# Fitting a helical minibinder to a DUF4364 protein

How can a small protein cover an oily patch while accommodating the charges around it? That is the problem posed by this site on a DUF4364 family protein from Lachnospiraceae, where isoleucine, leucine and tyrosine lie beside lysine, arginine and glutamate. Every structure and outcome here is computed, and none rests on a binding measurement.

The target, possibly one domain of a larger protein: METENTTRKNPSRETCQKIIKRILVTEVLEKGCNEHFRQASDFMGYFQSLYPASDALTKQVQRAIKAMDMPRDERGYFIVNKTSEQFEQDKEISRLLQSGEASLKSLEESEPVLIEVPTELADYLMYTLSSSISLKGHYDTMVKAYNGIIIYTRERSRILSYLQTLLSTN

The starting binder, 67 residues long: QSDLERLFKILMKQFAEAKERIERSDPGGGVSDEDREELDDLQELIDLTFERLRADSDSSAAIDFFQ

Each variant is compared with the parent sequence, meaning the best design so far. Swaps always refer to the binder, and target residues are identified as such.

## The face of the first helix

Problem: How does L7Q, in the first helix, look for binding?

Solution: Very poor; predicted binding deteriorates sharply. L7 nestles against target I23, Y46 and L50, whereas the glutamine variant has no reliable docked position. Burying a polar amide among these hydrophobic groups is probably costly.

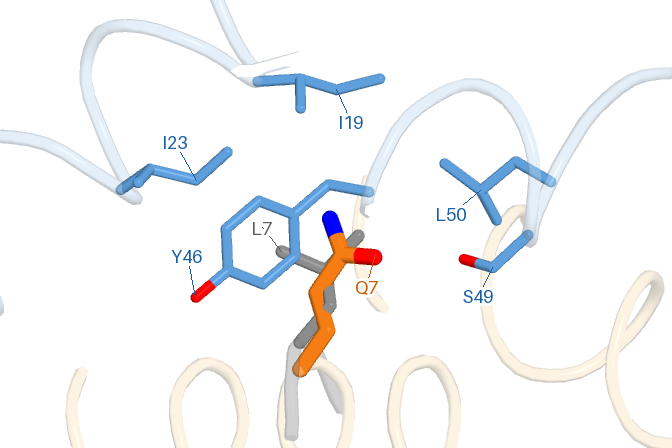
L7Q overlaid on the parent pose near target I23, Y46 and L50, with the old side chain gray, the new one orange and target residues blue. In every panel, a dashed line is a polar contact in that particular model; the text counts only contacts that most of the models share.

Problem: Together, I10F, E38M, L42M and A55G would impair recognition of the target. True?

Solution: True, and severely, by prediction. In the parent sequence, I10 touches target T26, while second-helix E38 forms a salt bridge with target R22 and L42 leans on that arginine. A55 has no steady contact. The variant cannot be placed with confidence, and no single swap can be blamed.

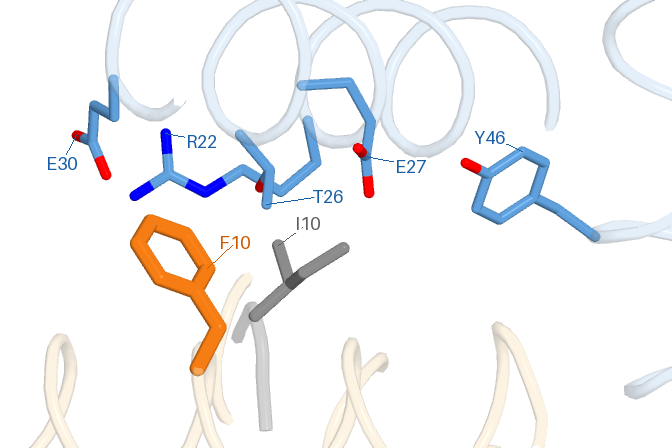
I10F near target R22, T26 and E30.

Problem: If L7I, I10N, Q14M and A55N were adopted, would they be worth keeping for binding?

Solution: No, expected binding falls steeply, and the docking becomes uncertain. Q14 hydrogen-bonds to target R22 and T26, which methionine's side chain cannot reproduce. Reshaping L7 and making I10 polar may add to the damage.

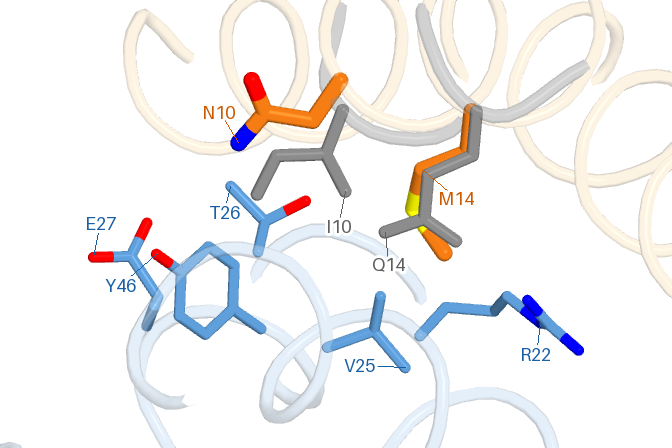
Q14M and I10N overlaid on the parent pose near target R22, V25 and T26.

Problem: How do L4Y, R6K, L48E and A55G look for binding?

Solution: Predicted binding is far weaker, with no dependable pose. L4 ordinarily rests on target S49 and L50, and R6 on target Y46, while L48 grazes target T7, L50 and Y51. A bulky ring and a new charge near that hydrophobic surface are both plausible culprits.

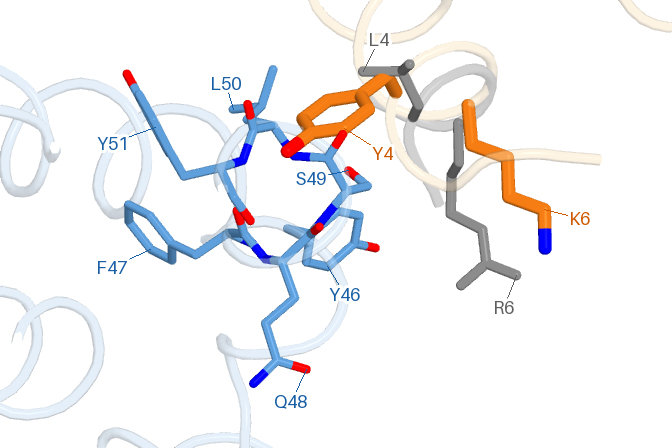
L4Y and R6K overlaid on the parent pose near target Y46, S49 and L50.

Problem: I10H would impair recognition of the target. True?

Solution: True; modelled recognition suffers badly. Histidine keeps the contact with target T26 and adds a hydrogen bond to target E30, but the binder shifts. R6 gains salt bridges to target E27 and E30, while L7 leaves target L50 and K13 loses its bridge to target E30. The new polar links apparently cannot repay the disturbed fit.

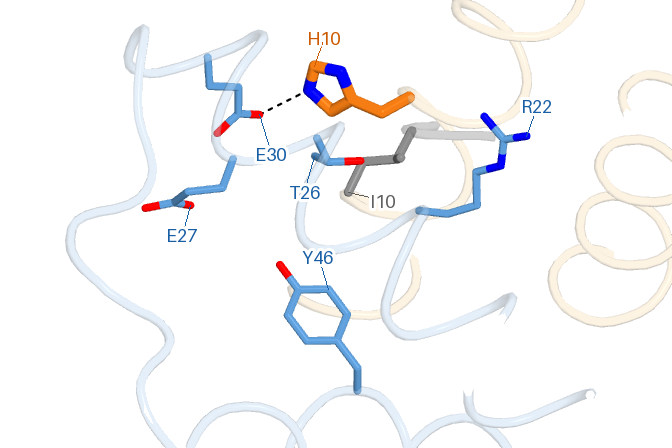
I10H near target T26, E27 and E30.

Problem: Would D3K, at the start of the first helix, be worth keeping for binding?

Solution: No, predicted binding declines. Lysine lies against target G45 and Y46 just as aspartate does, and R6 even gains a salt bridge to target E27. The contacts leave the decline unexplained.

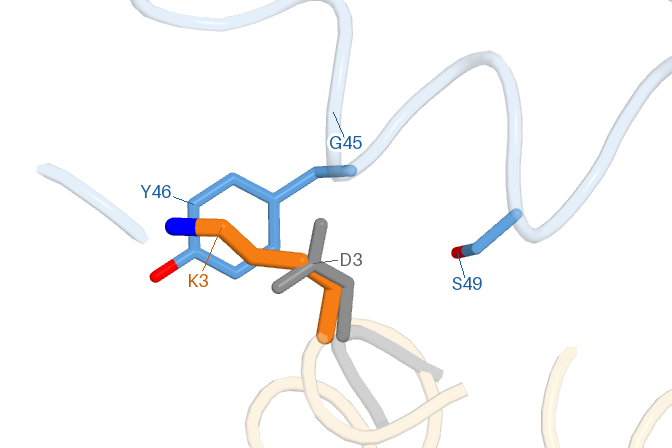
D3K beside target G45 and Y46.

## Where the two helices share the surface

Problem: How does L48F, in the second helix, look for binding?

Solution: Very poor; computed binding drops heavily. Leucine only brushes target T7, L50 and Y51, whereas phenylalanine presses against them. Meanwhile, binder L7 loses target I23, suggesting that extra bulk at the rim unseats the center.

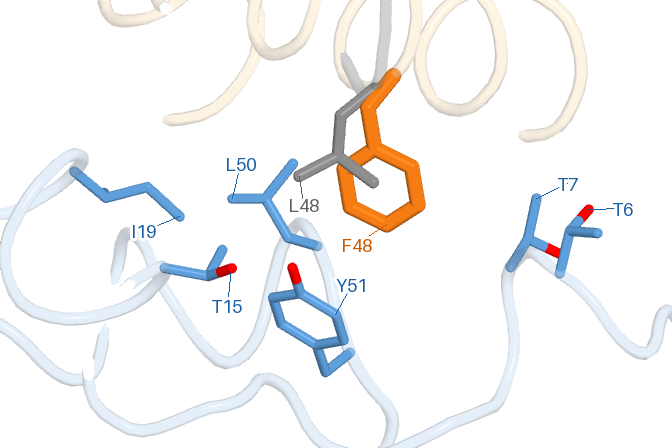
L48F near target T7, L50 and Y51.

Problem: R6K, L7M, I10T and L11F would together impair recognition. True?

Solution: True, the predicted loss is large, and no convincing pose emerges. These first-helix positions cover target Y46, I23, L50, T26 and R22. Reshaping the whole strip probably spoils its fit, though the individual effects are unknown.

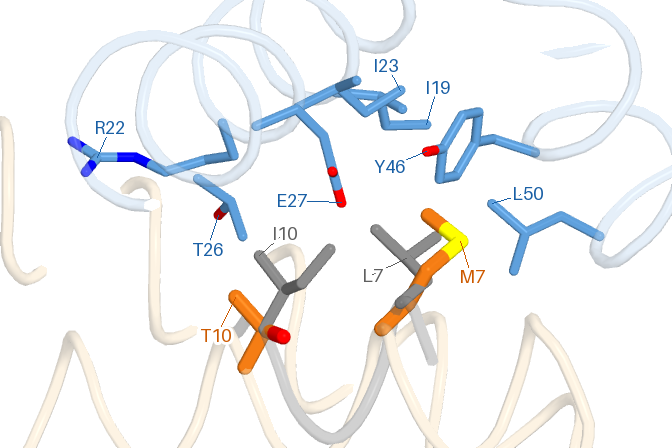
L7M and I10T near target I23, T26, Y46 and L50.

Problem: Would L4M, L11F, E17L and E44K be worth adopting for binding?

Solution: No, binding is expected to weaken. F11 reaches target I19 as well as R22, and L17 removes a negative charge near target E30. However, M4 loses target L50, K44 gives up the salt bridge to target K18, and binder L45 also loses that lysine. These losses may outweigh the gains, which include wider packing by I10.

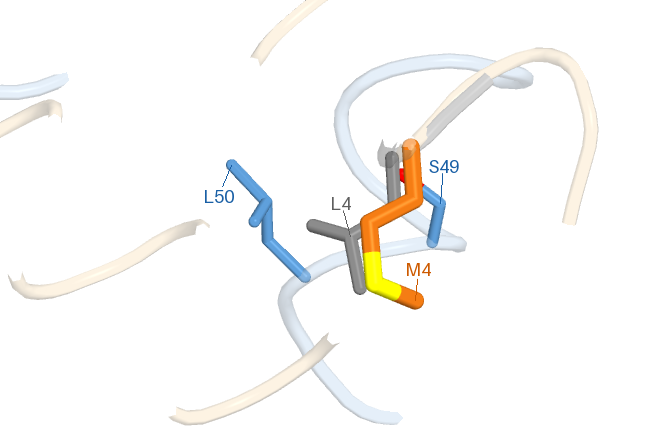
L4M beside target S49 and L50.

Problem: How does T49N, in the second helix, look for binding?

Solution: Poor; predicted binding deteriorates. Threonine skims target L50, while asparagine hydrogen-bonds to the backbone of target S49. Other contacts appear too, but D3, L4 and L7 lose target Y46, L50 and I23, respectively. The new bond seems to come at the expense of first-helix packing.

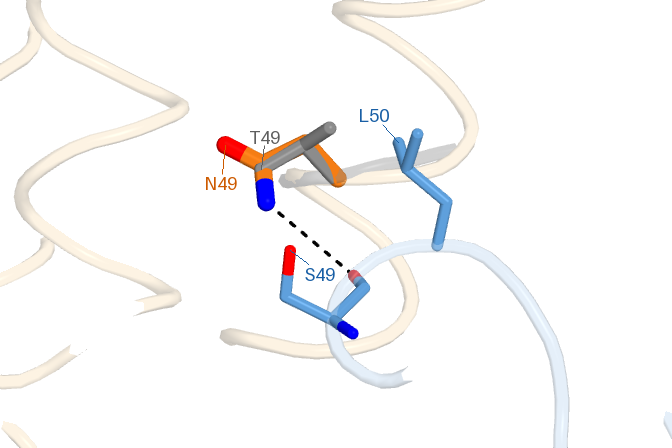
T49N near target S49 and L50, with the old binder overlaid on the new pose.

## Around target R22 and R8

Problem: K13A, E38N, L42A and L48V would together impair recognition. True?

Solution: True; predicted recognition is much worse, and the binder's placement is unresolved. The swaps remove salt bridges from K13 to target E30 and from E38 to target R22. They also shrink the leucines beside target R22 and L50. Which change matters most cannot be separated.

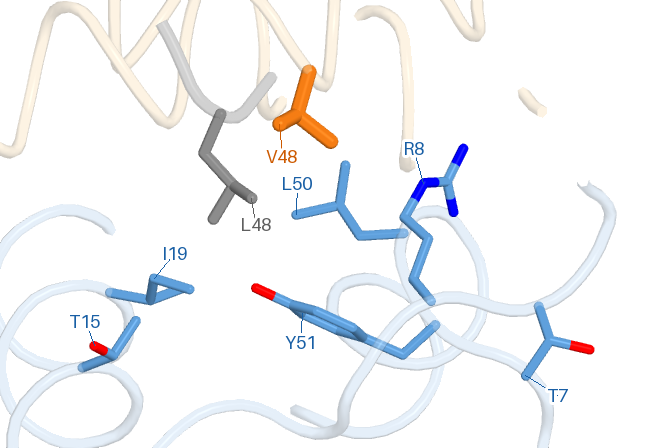
L48V near target T7, L50 and Y51.

Problem: If E38A were adopted, would it be worth keeping for binding?

Solution: Yes, predicted binding improves, and this variant becomes the parent sequence. Alanine gives up the salt bridge and makes only glancing contact with target R22, so the contacts do not explain the gain. Perhaps an exposed bridge is worth little, while alanine favors the helix. Losing this bridge is therefore unlikely, by itself, to explain the earlier setbacks involving E38M and E38N.

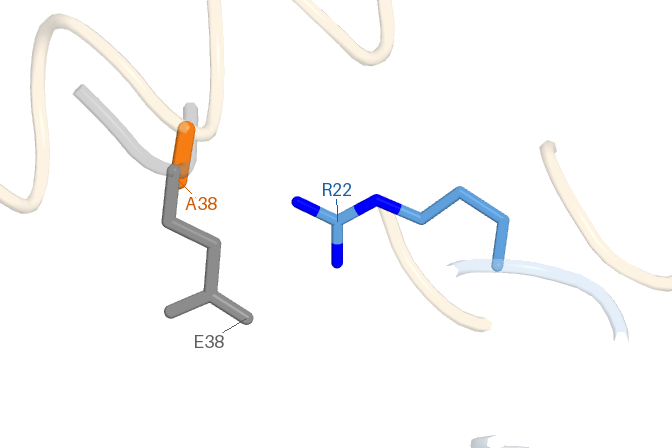
E38A beside target R22.

Problem: How do L11V, A18V, R52Q and L53M look for binding?

Solution: Promising; modelled binding improves, and all four swaps join E38A in the parent sequence. V11 still touches target R22. Q52 keeps arginine's contact with target L50 and adds a hydrogen bond to target R8, while V18 and M53, like their predecessors, make no lasting contact. L7 gains target I19 and I10 gains target R22, although L4 loses target S49. Closer seating of the first helix may help, but no swap earns the credit alone.

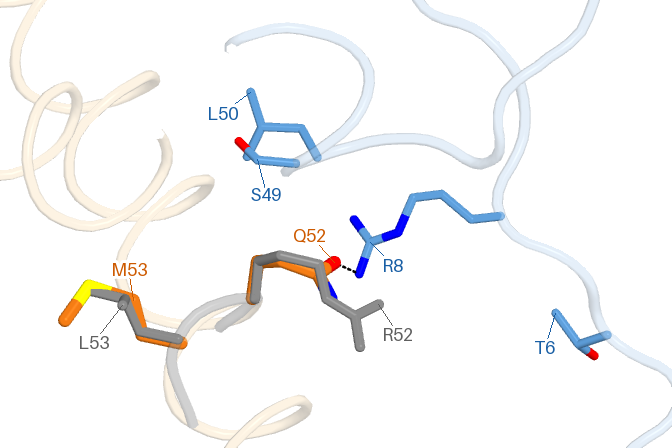
R52Q and L53M near target R8, S49 and L50.

## The flanks and outer surface

Problem: D3H, I10Y, L45W and L48F would together impair recognition. True?

Solution: True, drastically so in the prediction, which yields no trustworthy pose. Rings replace D3 beside target G45 and Y46, I10 on target R22 and T26, L45 on target K18 and I19, and L48 on target L50. Crowding is plausible, especially since L48F is already damaging alone.

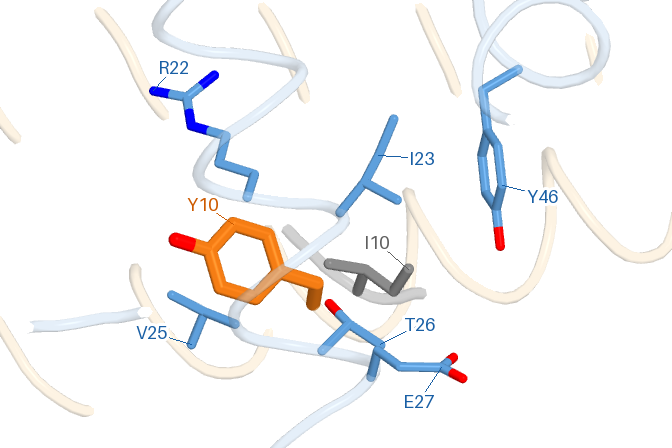
I10Y near target R22, I23 and T26.

Problem: Would L4A, E17T, E44N and Q52V be worth adopting for binding?

Solution: No, computed binding declines sharply. A4 makes a backbone hydrogen bond to target S49 but lets go of target L50. V52 touches target R8 and L50 without glutamine's hydrogen bond, and T17 no longer meets target E30. N44 and L45 both lose target K18. As in the variant containing L4M and E44K, weakened holds on target L50 and K18 may be responsible.

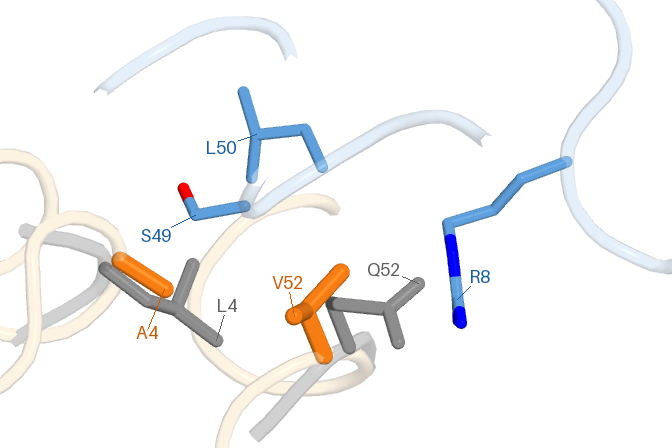
Q52V and L4A near target R8, S49 and L50.

Problem: How do R6K, K13V, Q14M and L42Y look for binding?

Solution: Poor; expected binding deteriorates as the binder shifts. K6 stays on target Y46, but V13 trades the bridge to target E30 for contact with target R22. M14 lies on target K18, I19 and R22 without glutamine's hydrogen bonds, and Y42 moves to target K18. Although E17 gains a bridge to target R22, D3, L4 and L7 lose target Y46, L50 and I23, respectively. The discarded polar contacts may help hold the helix in register.

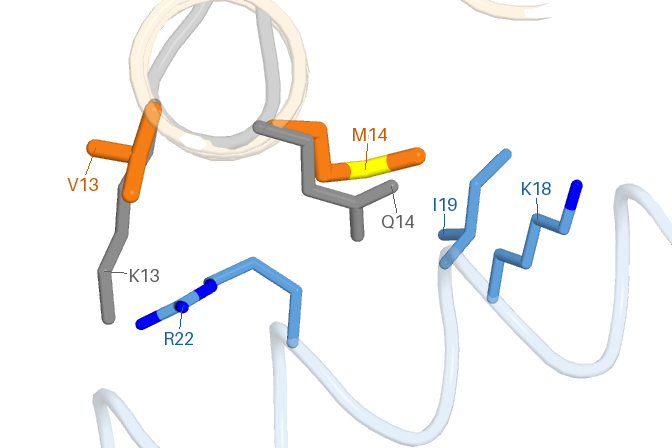
Q14M and K13V near target K18, I19 and R22, with the old binder overlaid on the new pose.

Problem: F66Y, near the binder's C-terminus, would impair recognition. True?

Solution: Not true; predicted recognition stays about steady. Neither ring makes sustained contact with the target, so the added hydroxyl probably has little to act on. The parent sequence stays as it is.

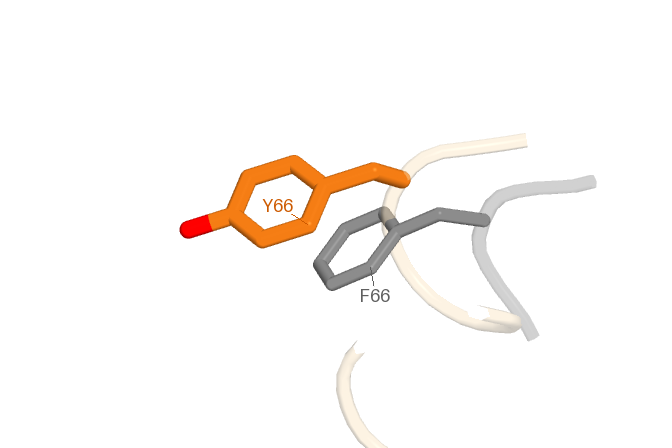
F66Y, with no target residue close enough to be drawn.

Problem: Would K13R, D40A, Q52R and I63E be worth adopting for binding?

Solution: Not especially; predicted binding barely changes, so they are not kept. R13 preserves the bridge to target E30 and adds a hydrogen bond to target T26. R52 keeps target L50 but loses the bond to target R8, and positions 40 and 63 remain out of contact. Either the effects offset one another or each is small, which cautions against crediting Q52 for the earlier gain.

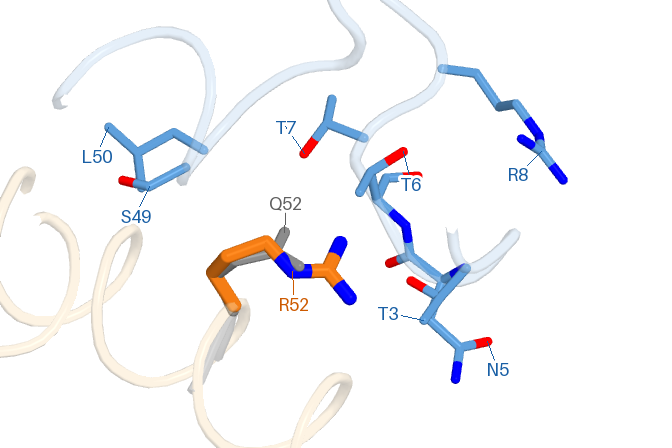
Q52R near target R8, S49 and L50.

## What the target asks of a binder

The best design carries E38A, L11V, A18V, R52Q and L53M. It has a confidently modelled interface and is predicted to bind better than the starting binder.

Its sequence: QSDLERLFKIVMKQFAEVKERIERSDPGGGVSDEDREALDDLQELIDLTFEQMRADSDSSAAIDFFQ

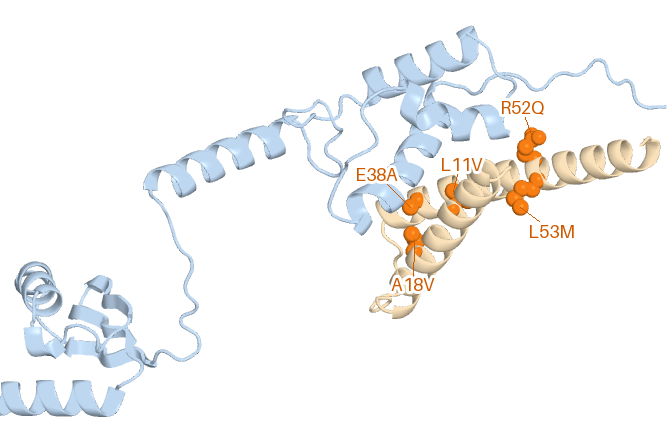
The final complex, with the target pale blue, the binder pale orange and side chains that differ from the start shown as orange spheres.

The predictions favor an aliphatic center: binder L7 against target I19, I23, Y46 and L50, with I10 on target R22 and T26. Leucines at 4 and 48 flank target L50, L45 covers target K18 and I19, and V11 and L42 meet target R22.

Around this center, they favor Q14 hydrogen-bonding to target R22 and T26, lysine or arginine at 13 facing target E30, and acidic D41 and E44 beside target K18, though these are never tested singly. Aspartate is preferred to lysine at 3, threonine to asparagine at 49, and alanine to glutamate at 38. Position 52 appears to accept glutamine or arginine.

The changes to avoid, by these predictions, are a polar side chain at 7, rings or polar replacements at 10, and added bulk at 48. Above all, a new hydrogen bond or salt bridge seems a poor trade when it pulls L7 away from target I23 or L50.